The starting design was an 88-residue helical minibinder set against a largely helical surface of the transcription antitermination factor NusB from Mycoplasmopsis. All structures here were computer models, and the effects on binding were predicted from them, not measured.

Target sequence: MEAIKKHKSMRTQRVEIINEIYRTELLEEHFDYQQIIIDNIELTSLQISRLNEIQQRYEFIKKIYGKLINKDWTWDRISPLIRAILINAANEFWSVEPKIVINEAIEITKMFFGSPELDEIETIDNRLYRFVNALLQNFYKTLLHLEMSTK

Starting binder sequence: MSKLSEEDRDEVFEVLSMYMKRLLAADVKSKDDQKILSLLEAIASQNNPTFLDQAEEIVREELKNPNLSDFDRKSYELMLKVIKVKQQ

A model of the two together, with the target as the first chain:
Amino acid sequence: MEAIKKHKSMRTQRVEIINEIYRTELLEEHFDYQQIIIDNIELTSLQISRLNEIQQRYEFIKKIYGKLINKDWTWDRISPLIRAILINAANEFWSVEPKIVINEAIEITKMFFGSPELDEIETIDNRLYRFVNALLQNFYKTLLHLEMSTK
Amino acid sequence: MSKLSEEDRDEVFEVLSMYMKRLLAADVKSKDDQKILSLLEAIASQNNPTFLDQAEEIVREELKNPNLSDFDRKSYELMLKVIKVKQQ
């Protein structure tokens, strides 16, 4: 008898990781990889690896975003859910094709906040995916610059 | 540096996980779901004490409604925990 296997799409795996980051940002806590894996036994090995990477890179990622956001904005003024999407996506650039990273982050943002195409009207919220797109493009350019500068 | 109990953190995780599952199921967002997310994000996005006091009053009034779904009730209870964190 074959055991029931957990079949998680990559989209679902991303959203579950984003949810752990969201809880951290929402509650103003420190990201605690070890507690997360204890509390959620249904995480895949890939998700566990990503959560470990996110903990190691958490402060570095937030520092880069802080530099990319202009003088009239601060990282802490961005919606905690948007921050969670951004942190997960930033970490993925180390191991996933950047077009895939950005497209997935945009689609996930639309799932939460909508889009003008689906809502048939433009709102501040349903344009948030454009902000995510622009910021991730700049984040990736920054990573490429840092990699070239370390030579 | 507020500290939520382990039980409170588990309840927060449970509510957020349920919300994510509803979103992944591609359910049509109800007007109530949109209202709940907007209020949670508004609470989470700022530290103004007057706003947080007003938000707490709104949330506690909503919790008096006996017809709230289990998800809506837990969502409002999560908002009270977030407000508590921000007020410490």

The binder's first helix supplied much of the interface. Its Val12, Phe13 and Leu16 lay along the target helix bearing Tyr22, Arg23, Leu26 and Leu27, while its Met20, Leu23 and Leu24 covered a patch around target Val15, Met111 and Phe112. From the second helix, Glu41 hydrogen-bonded to target Tyr22 and Ser79. Each round altered the best binder so far, called the reference.

## Round 1: Lys29Pro

Lys29, in the loop between the binder's first two helices, only grazed target Met111. With proline there, the binder was predicted to bind far more tightly, and it became the reference. Pro29 made equally little contact, so the contacts did not explain the gain. Proline restricts the backbone and may have steadied the loop.

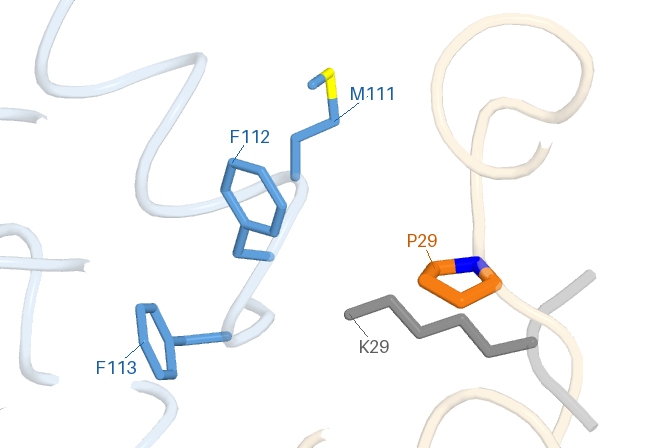
Lys29Pro is shown with the old side chain in gray, the new one in orange, and target Met111, Phe112 and Phe113 in blue. In every panel, a dashed line is a polar contact in that particular model; the text counts only contacts that most of the models share.

## Round 2: Leu4Ala

Leu4, in the binder's opening loop, rested against target Leu27. Following its change to alanine, the target was expected to be bound far worse than by the reference. Ala4 still met Leu27 and added a backbone hydrogen bond to target Glu29, but binder Leu16 and Met20 lost some packing. The cost may have lain in this disturbance along the first helix.

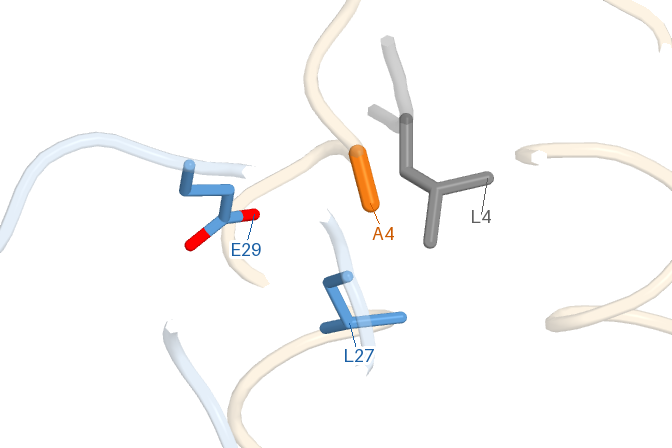
Leu4Ala is shown beside target Leu27 and Glu29.

## Round 3: Leu4Gln, Ser17Leu and Met20Val

Three binder residues changed together: Leu4, which touched target Leu27; Ser17, hydrogen-bonded to target Asn19; and Met20, nestled among target Val15, Asn19, Tyr22 and Phe112. In the model, the variant looked like a far worse binder than the reference. Gln4 had no lasting contact, Leu17 gave up the hydrogen bond, and Val20 reached only Val15 and Phe112. Any of these losses could have contributed.

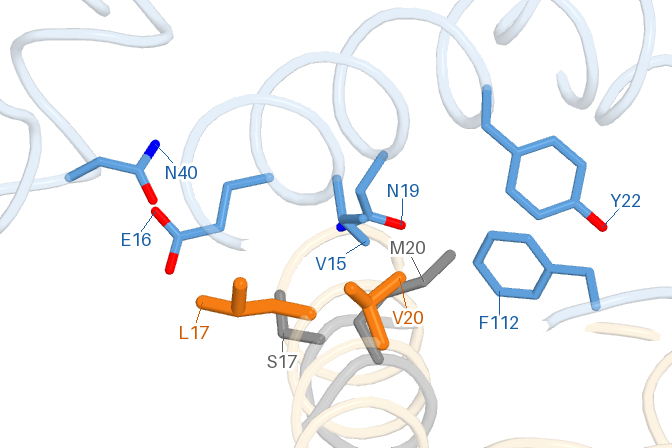
Met20Val and Ser17Leu are shown with target Val15, Asn19, Tyr22 and Phe112.

## Round 4: Val12Ala

Val12, on the binder's first helix, leaned on target Leu27. With alanine in its place, the binder was predicted to hold the target far less tightly. Ala12 scarcely reached Leu27, suggesting that a lone methyl group was too small to cover this nonpolar surface.

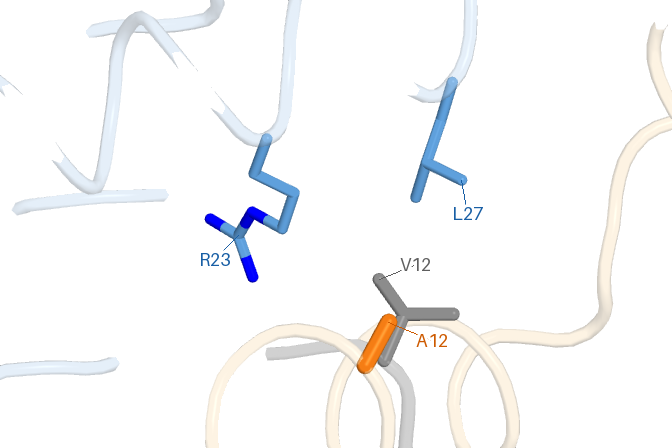
Val12Ala is shown near target Arg23 and Leu27.

## Round 5: Leu24Val

Binder Leu24, late in the first helix, contacted target Thr12, Val15 and Met111. After the change to valine, the target was expected to be bound less well, and leucine stayed. Val24 kept Val15 and Met111 but lost Thr12, probably because the shorter side chain could not span the patch in this pose.

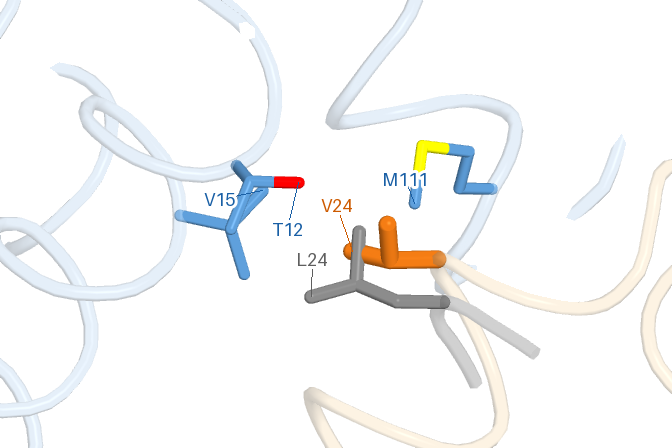
Leu24Val is shown against target Thr12, Val15 and Met111.

## Round 6: Asp32Gln

Asp32, on the binder's second helix, had no consistent contact with the target. The glutamine variant looked like a better binder in the prediction and was carried forward alongside Pro29. Gln32 also stayed clear of the target, leaving no direct explanation. Removing a charge or favoring the helix might have helped indirectly.

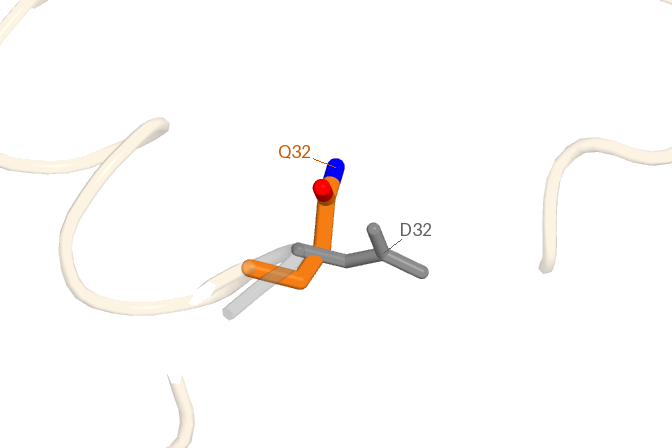
Asp32Gln is shown with no target residue near enough to be drawn.

## Round 7: Leu24Ala

Binder Leu24, still spanning target Thr12, Val15 and Met111, was cut back to alanine. This binder was predicted to bind far less tightly than the reference and was set aside. Ala24 retained only Met111, while binder Tyr19 lost its packing with target Phe112, and binder Glu41 with target Leu81. With the binder seated this way, leucine's bulk apparently supported contacts beyond its own.

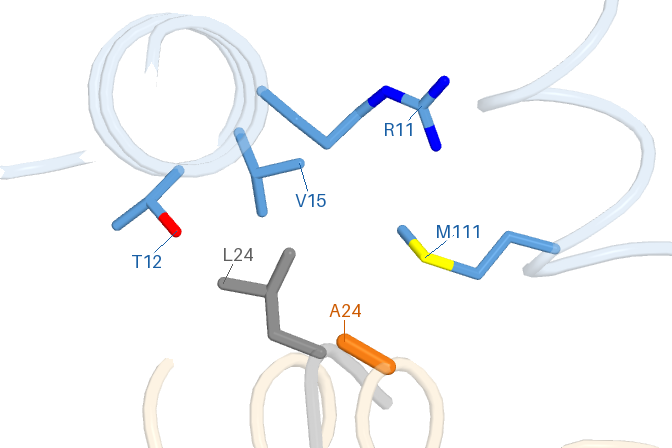
Leu24Ala is shown with target Arg11, Thr12, Val15 and Met111.

## Round 8: Glu6Gln, Leu24Ala and Asp33Ala

The same shortening of Leu24 was combined with changes at binder Glu6 and Asp33, on the first and second helices, neither of which had a steady partner on the target. The target was expected to be bound better than by the reference, and all three changes were kept.

The binder shifted its pose. Ala24 now sat against target Val15, Gln6 brushed target Arg23 and Glu29, and Ala33 remained out of contact. Binder Asp10 gained a salt bridge to target Arg23, and binder Phe13 spread onto target Asn19 and Tyr22, although Leu4 and Arg9 let go of target Leu27 and Glu29, respectively. The new seating may have made a large residue at position 24 unnecessary. Since Leu24Ala alone had fared badly, one or both companion changes evidently mattered, but their shares could not be separated.

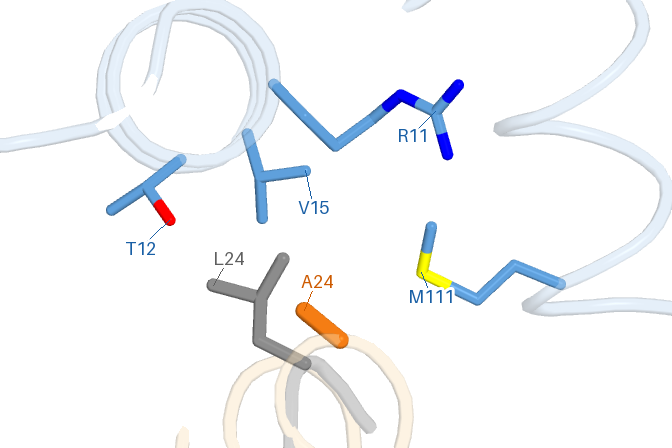
Leu24Ala is shown facing target Arg11, Thr12, Val15 and Met111.

## Round 9: Gln34Lys

Gln34, on the binder's second helix, hydrogen-bonded to the backbone of target Met111 and lay against Phe112. As modelled, the lysine variant looked like a worse binder than the new reference. Lys34 kept the Phe112 contact but traded the hydrogen bond for a salt bridge to target Asp119, while binder Lys31 lost its own bridge to that residue. The new charge probably just displaced an existing partner.

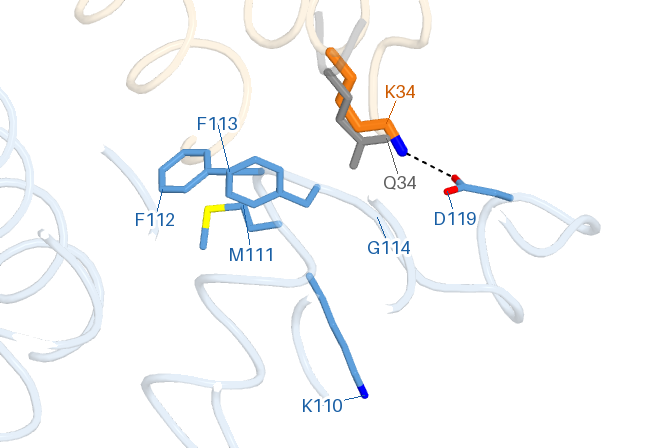
Gln34Lys is shown with target Met111, Phe112 and Asp119.

## Round 10: Glu41Lys

Binder Glu41 hydrogen-bonded to target Tyr22, Ser79 and the backbone of Leu81, and also pressed against Tyr22 and Pro80. Following the change to lysine, binding was predicted to be far weaker. The pose moved, and Lys41 turned to target Phe113 and the backbone of Phe112. A carboxylate can accept hydrogen bonds from hydroxyls and a backbone NH, a role that lysine presumably could not fill.

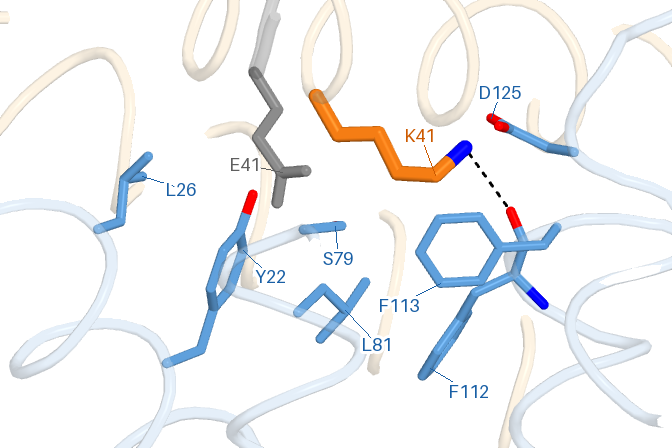
Glu41Lys is shown among target Tyr22, Ser79, Leu81, Phe112 and Phe113.

## Round 11: Gln34Ala, Glu41Asp and Ala44Gly

Three residues of the binder's second helix were shortened: the hydrogen-bonding Gln34 and Glu41, and Ala44, which only skimmed target Leu26. The target was expected to be bound far worse than by the reference. Asp41 preserved glutamate's hydrogen bonds but not its packing with target Pro80, and Ala34 lost the bond to target Met111. Glycine may also have loosened the helix, so no single change could be blamed.

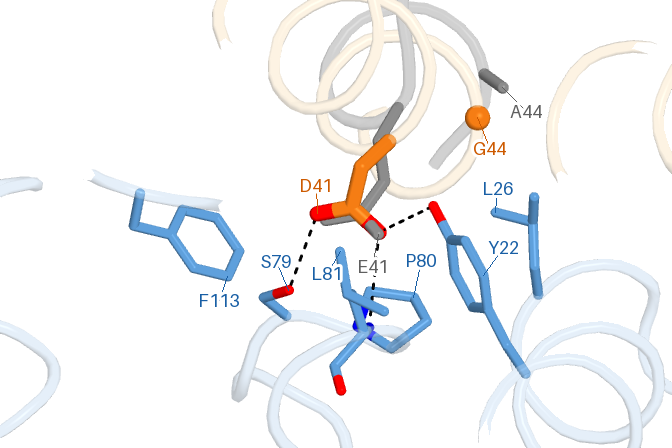
Glu41Asp and Ala44Gly are shown with target Tyr22, Leu26, Ser79, Pro80 and Leu81.

## Round 12: Phe13Gln, Met20Asp and Glu41Phe

Binder Phe13 covered target Asn19, Tyr22, Arg23, Leu26 and Leu27, and binder Met20 lay among target Asn19, Tyr22, Leu81 and Phe112. Both were made polar, while the hydrogen-bonding Glu41 became aromatic. The variant looked like a far worse binder in the computation. It could not be placed reliably on the target, so its contacts were unknown. Reversing the chemistry of three residues around Tyr22 plausibly removed the basis of recognition.

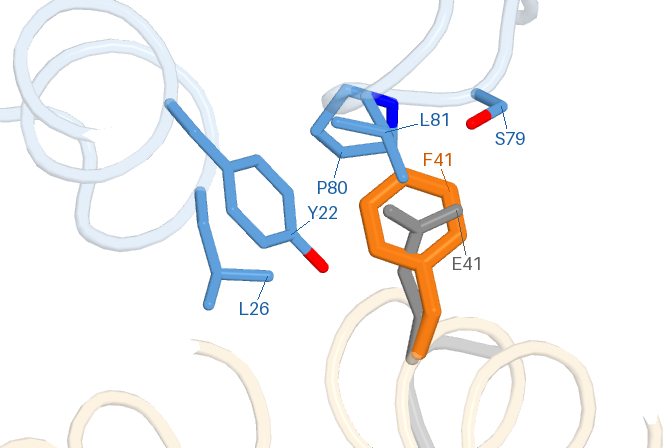
Glu41Phe is shown near target Tyr22, Ser79 and Leu81, with the variant laid onto the reference's pose.

## Round 13: Lys31Leu

Lys31, early in the binder's second helix, lay against target Asp119 and formed a salt bridge with it. With leucine there, the binder was predicted to bind about as tightly as the reference, which was retained. Leu31 hardly met Asp119, while binder Pro29 gained contact with target Leu118. Either the bridge was worth little or the new packing offset its loss.

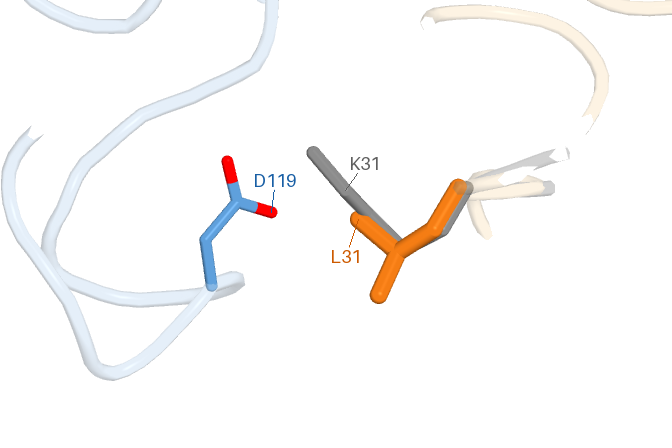
Lys31Leu is shown beside target Asp119.

## Round 14: Arg9Gln

Arg9, on the binder's first helix, rested on target Leu27. Following its change to glutamine, the target was expected to be bound about as well as before, and arginine stayed. Gln9 made only a glancing contact with Leu27, and binder Ser45 picked up target Pro80. Arginine's packing thus seemed dispensable.

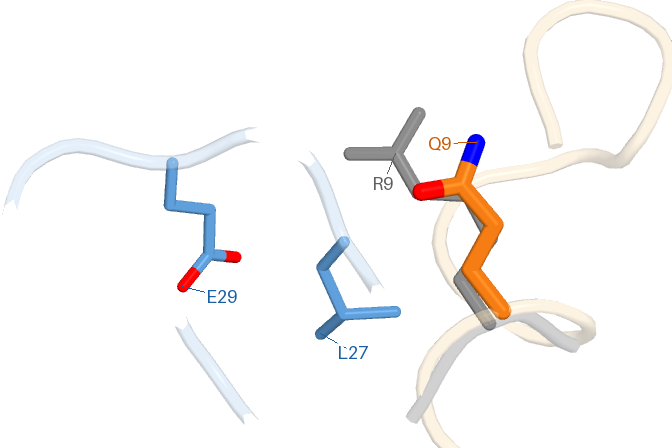
Arg9Gln is shown near target Leu27 and Glu29.

## Round 15: Met20Tyr

Binder Met20, lodged among target Asn19, Tyr22, Leu81 and Phe112, was replaced by tyrosine. The modelled variant looked like a far worse binder than the reference. Yet Tyr20 kept those neighbors, reached target Val15 and Ile18, and hydrogen-bonded to the backbone of Val15 and Asn19. Meanwhile, binder Leu37 lost target Leu81 and Phe112, and binder Phe13 lost Asn19. The rigid ring may have crowded a site that flexible methionine could share.

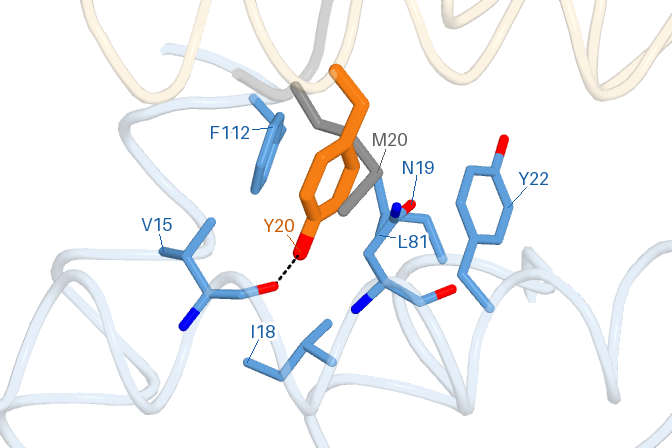
Met20Tyr is shown among target Val15, Ile18, Asn19, Tyr22, Leu81 and Phe112.

## Round 16: Val12Trp

Binder Val12, which in the current pose only grazed target Leu26, was enlarged to tryptophan. This binder was predicted to bind far less tightly. Trp12 did settle against Leu26, but binder Ser17 lost its hydrogen bond to target Asn19, and Met20 and Gln34 came away from target Tyr22 and Phe112, respectively. Together with the alanine result in the earlier pose, this suggested that position 12 suited a medium-sized side chain.

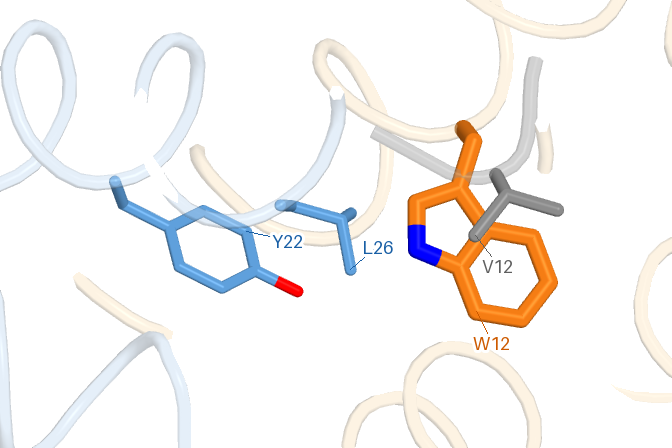
Val12Trp is shown next to target Tyr22 and Leu26.

## Round 17: Phe13Thr, Met20Phe and Glu41Arg

Binder Phe13, Met20 and Glu41, all in contact with target Tyr22, became threonine, phenylalanine and arginine. The target was expected to be bound far worse than by the reference. No dependable pose emerged, so there were no contacts to interpret. Lost aromatic surface at position 13, a rigid ring at 20 and reversed charge at 41 were all possible causes.

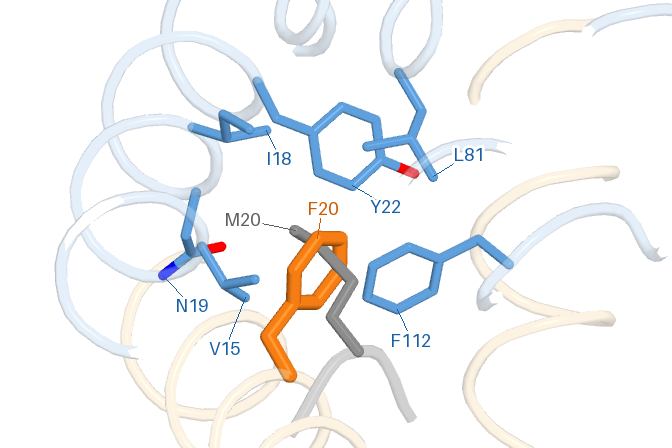
Met20Phe is shown with target Val15, Asn19, Tyr22, Leu81 and Phe112.

## The final design and what NusB favored

The best design was that of round 8, carrying Glu6Gln, Leu24Ala, Lys29Pro, Asp32Gln and Asp33Ala. It was predicted to bind far better than the starting design, and its interface was modelled with confidence.

Final binder sequence: MSKLSQEDRDEVFEVLSMYMKRLAAADVPSKQAQKILSLLEAIASQNNPTFLDQAEEIVREELKNPNLSDFDRKSYELMLKVIKVKQQ

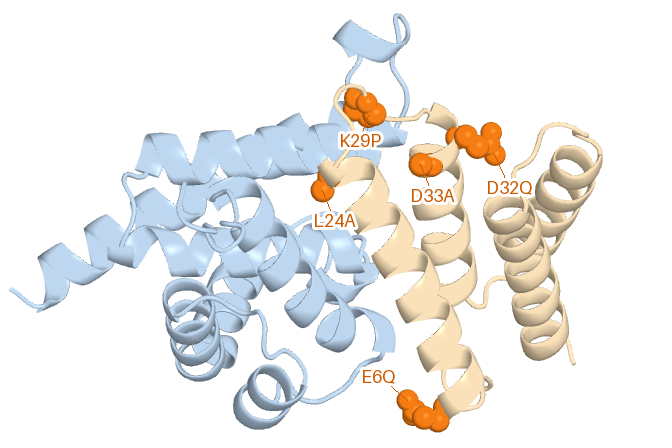
The final complex is shown with the target in pale blue, the binder in pale orange, and the side chains that differ from the start as orange spheres.

The predictions favored a binder that surrounded target Tyr22 with an aromatic residue at position 13, a flexible nonpolar one at 20, and a glutamate at 41 that also reached target Ser79 and the Leu81 backbone. The case for Phe13 rested mainly on its contacts, as it was never changed alone. Around this core, they favored valine at binder position 12 and a glutamine at 34 bonded to the backbone of target Met111. Leucines at 4 and 24 mattered in the original pose, whereas Arg9 and Lys31 were replaceable in the final one. Proline at 29 and glutamine at 32 helped with little or no target contact.

The predictions disfavored bulky rings at binder positions 12 and 20 and lysine at 34 or 41, each of which gained contacts of its own while its neighbors lost theirs.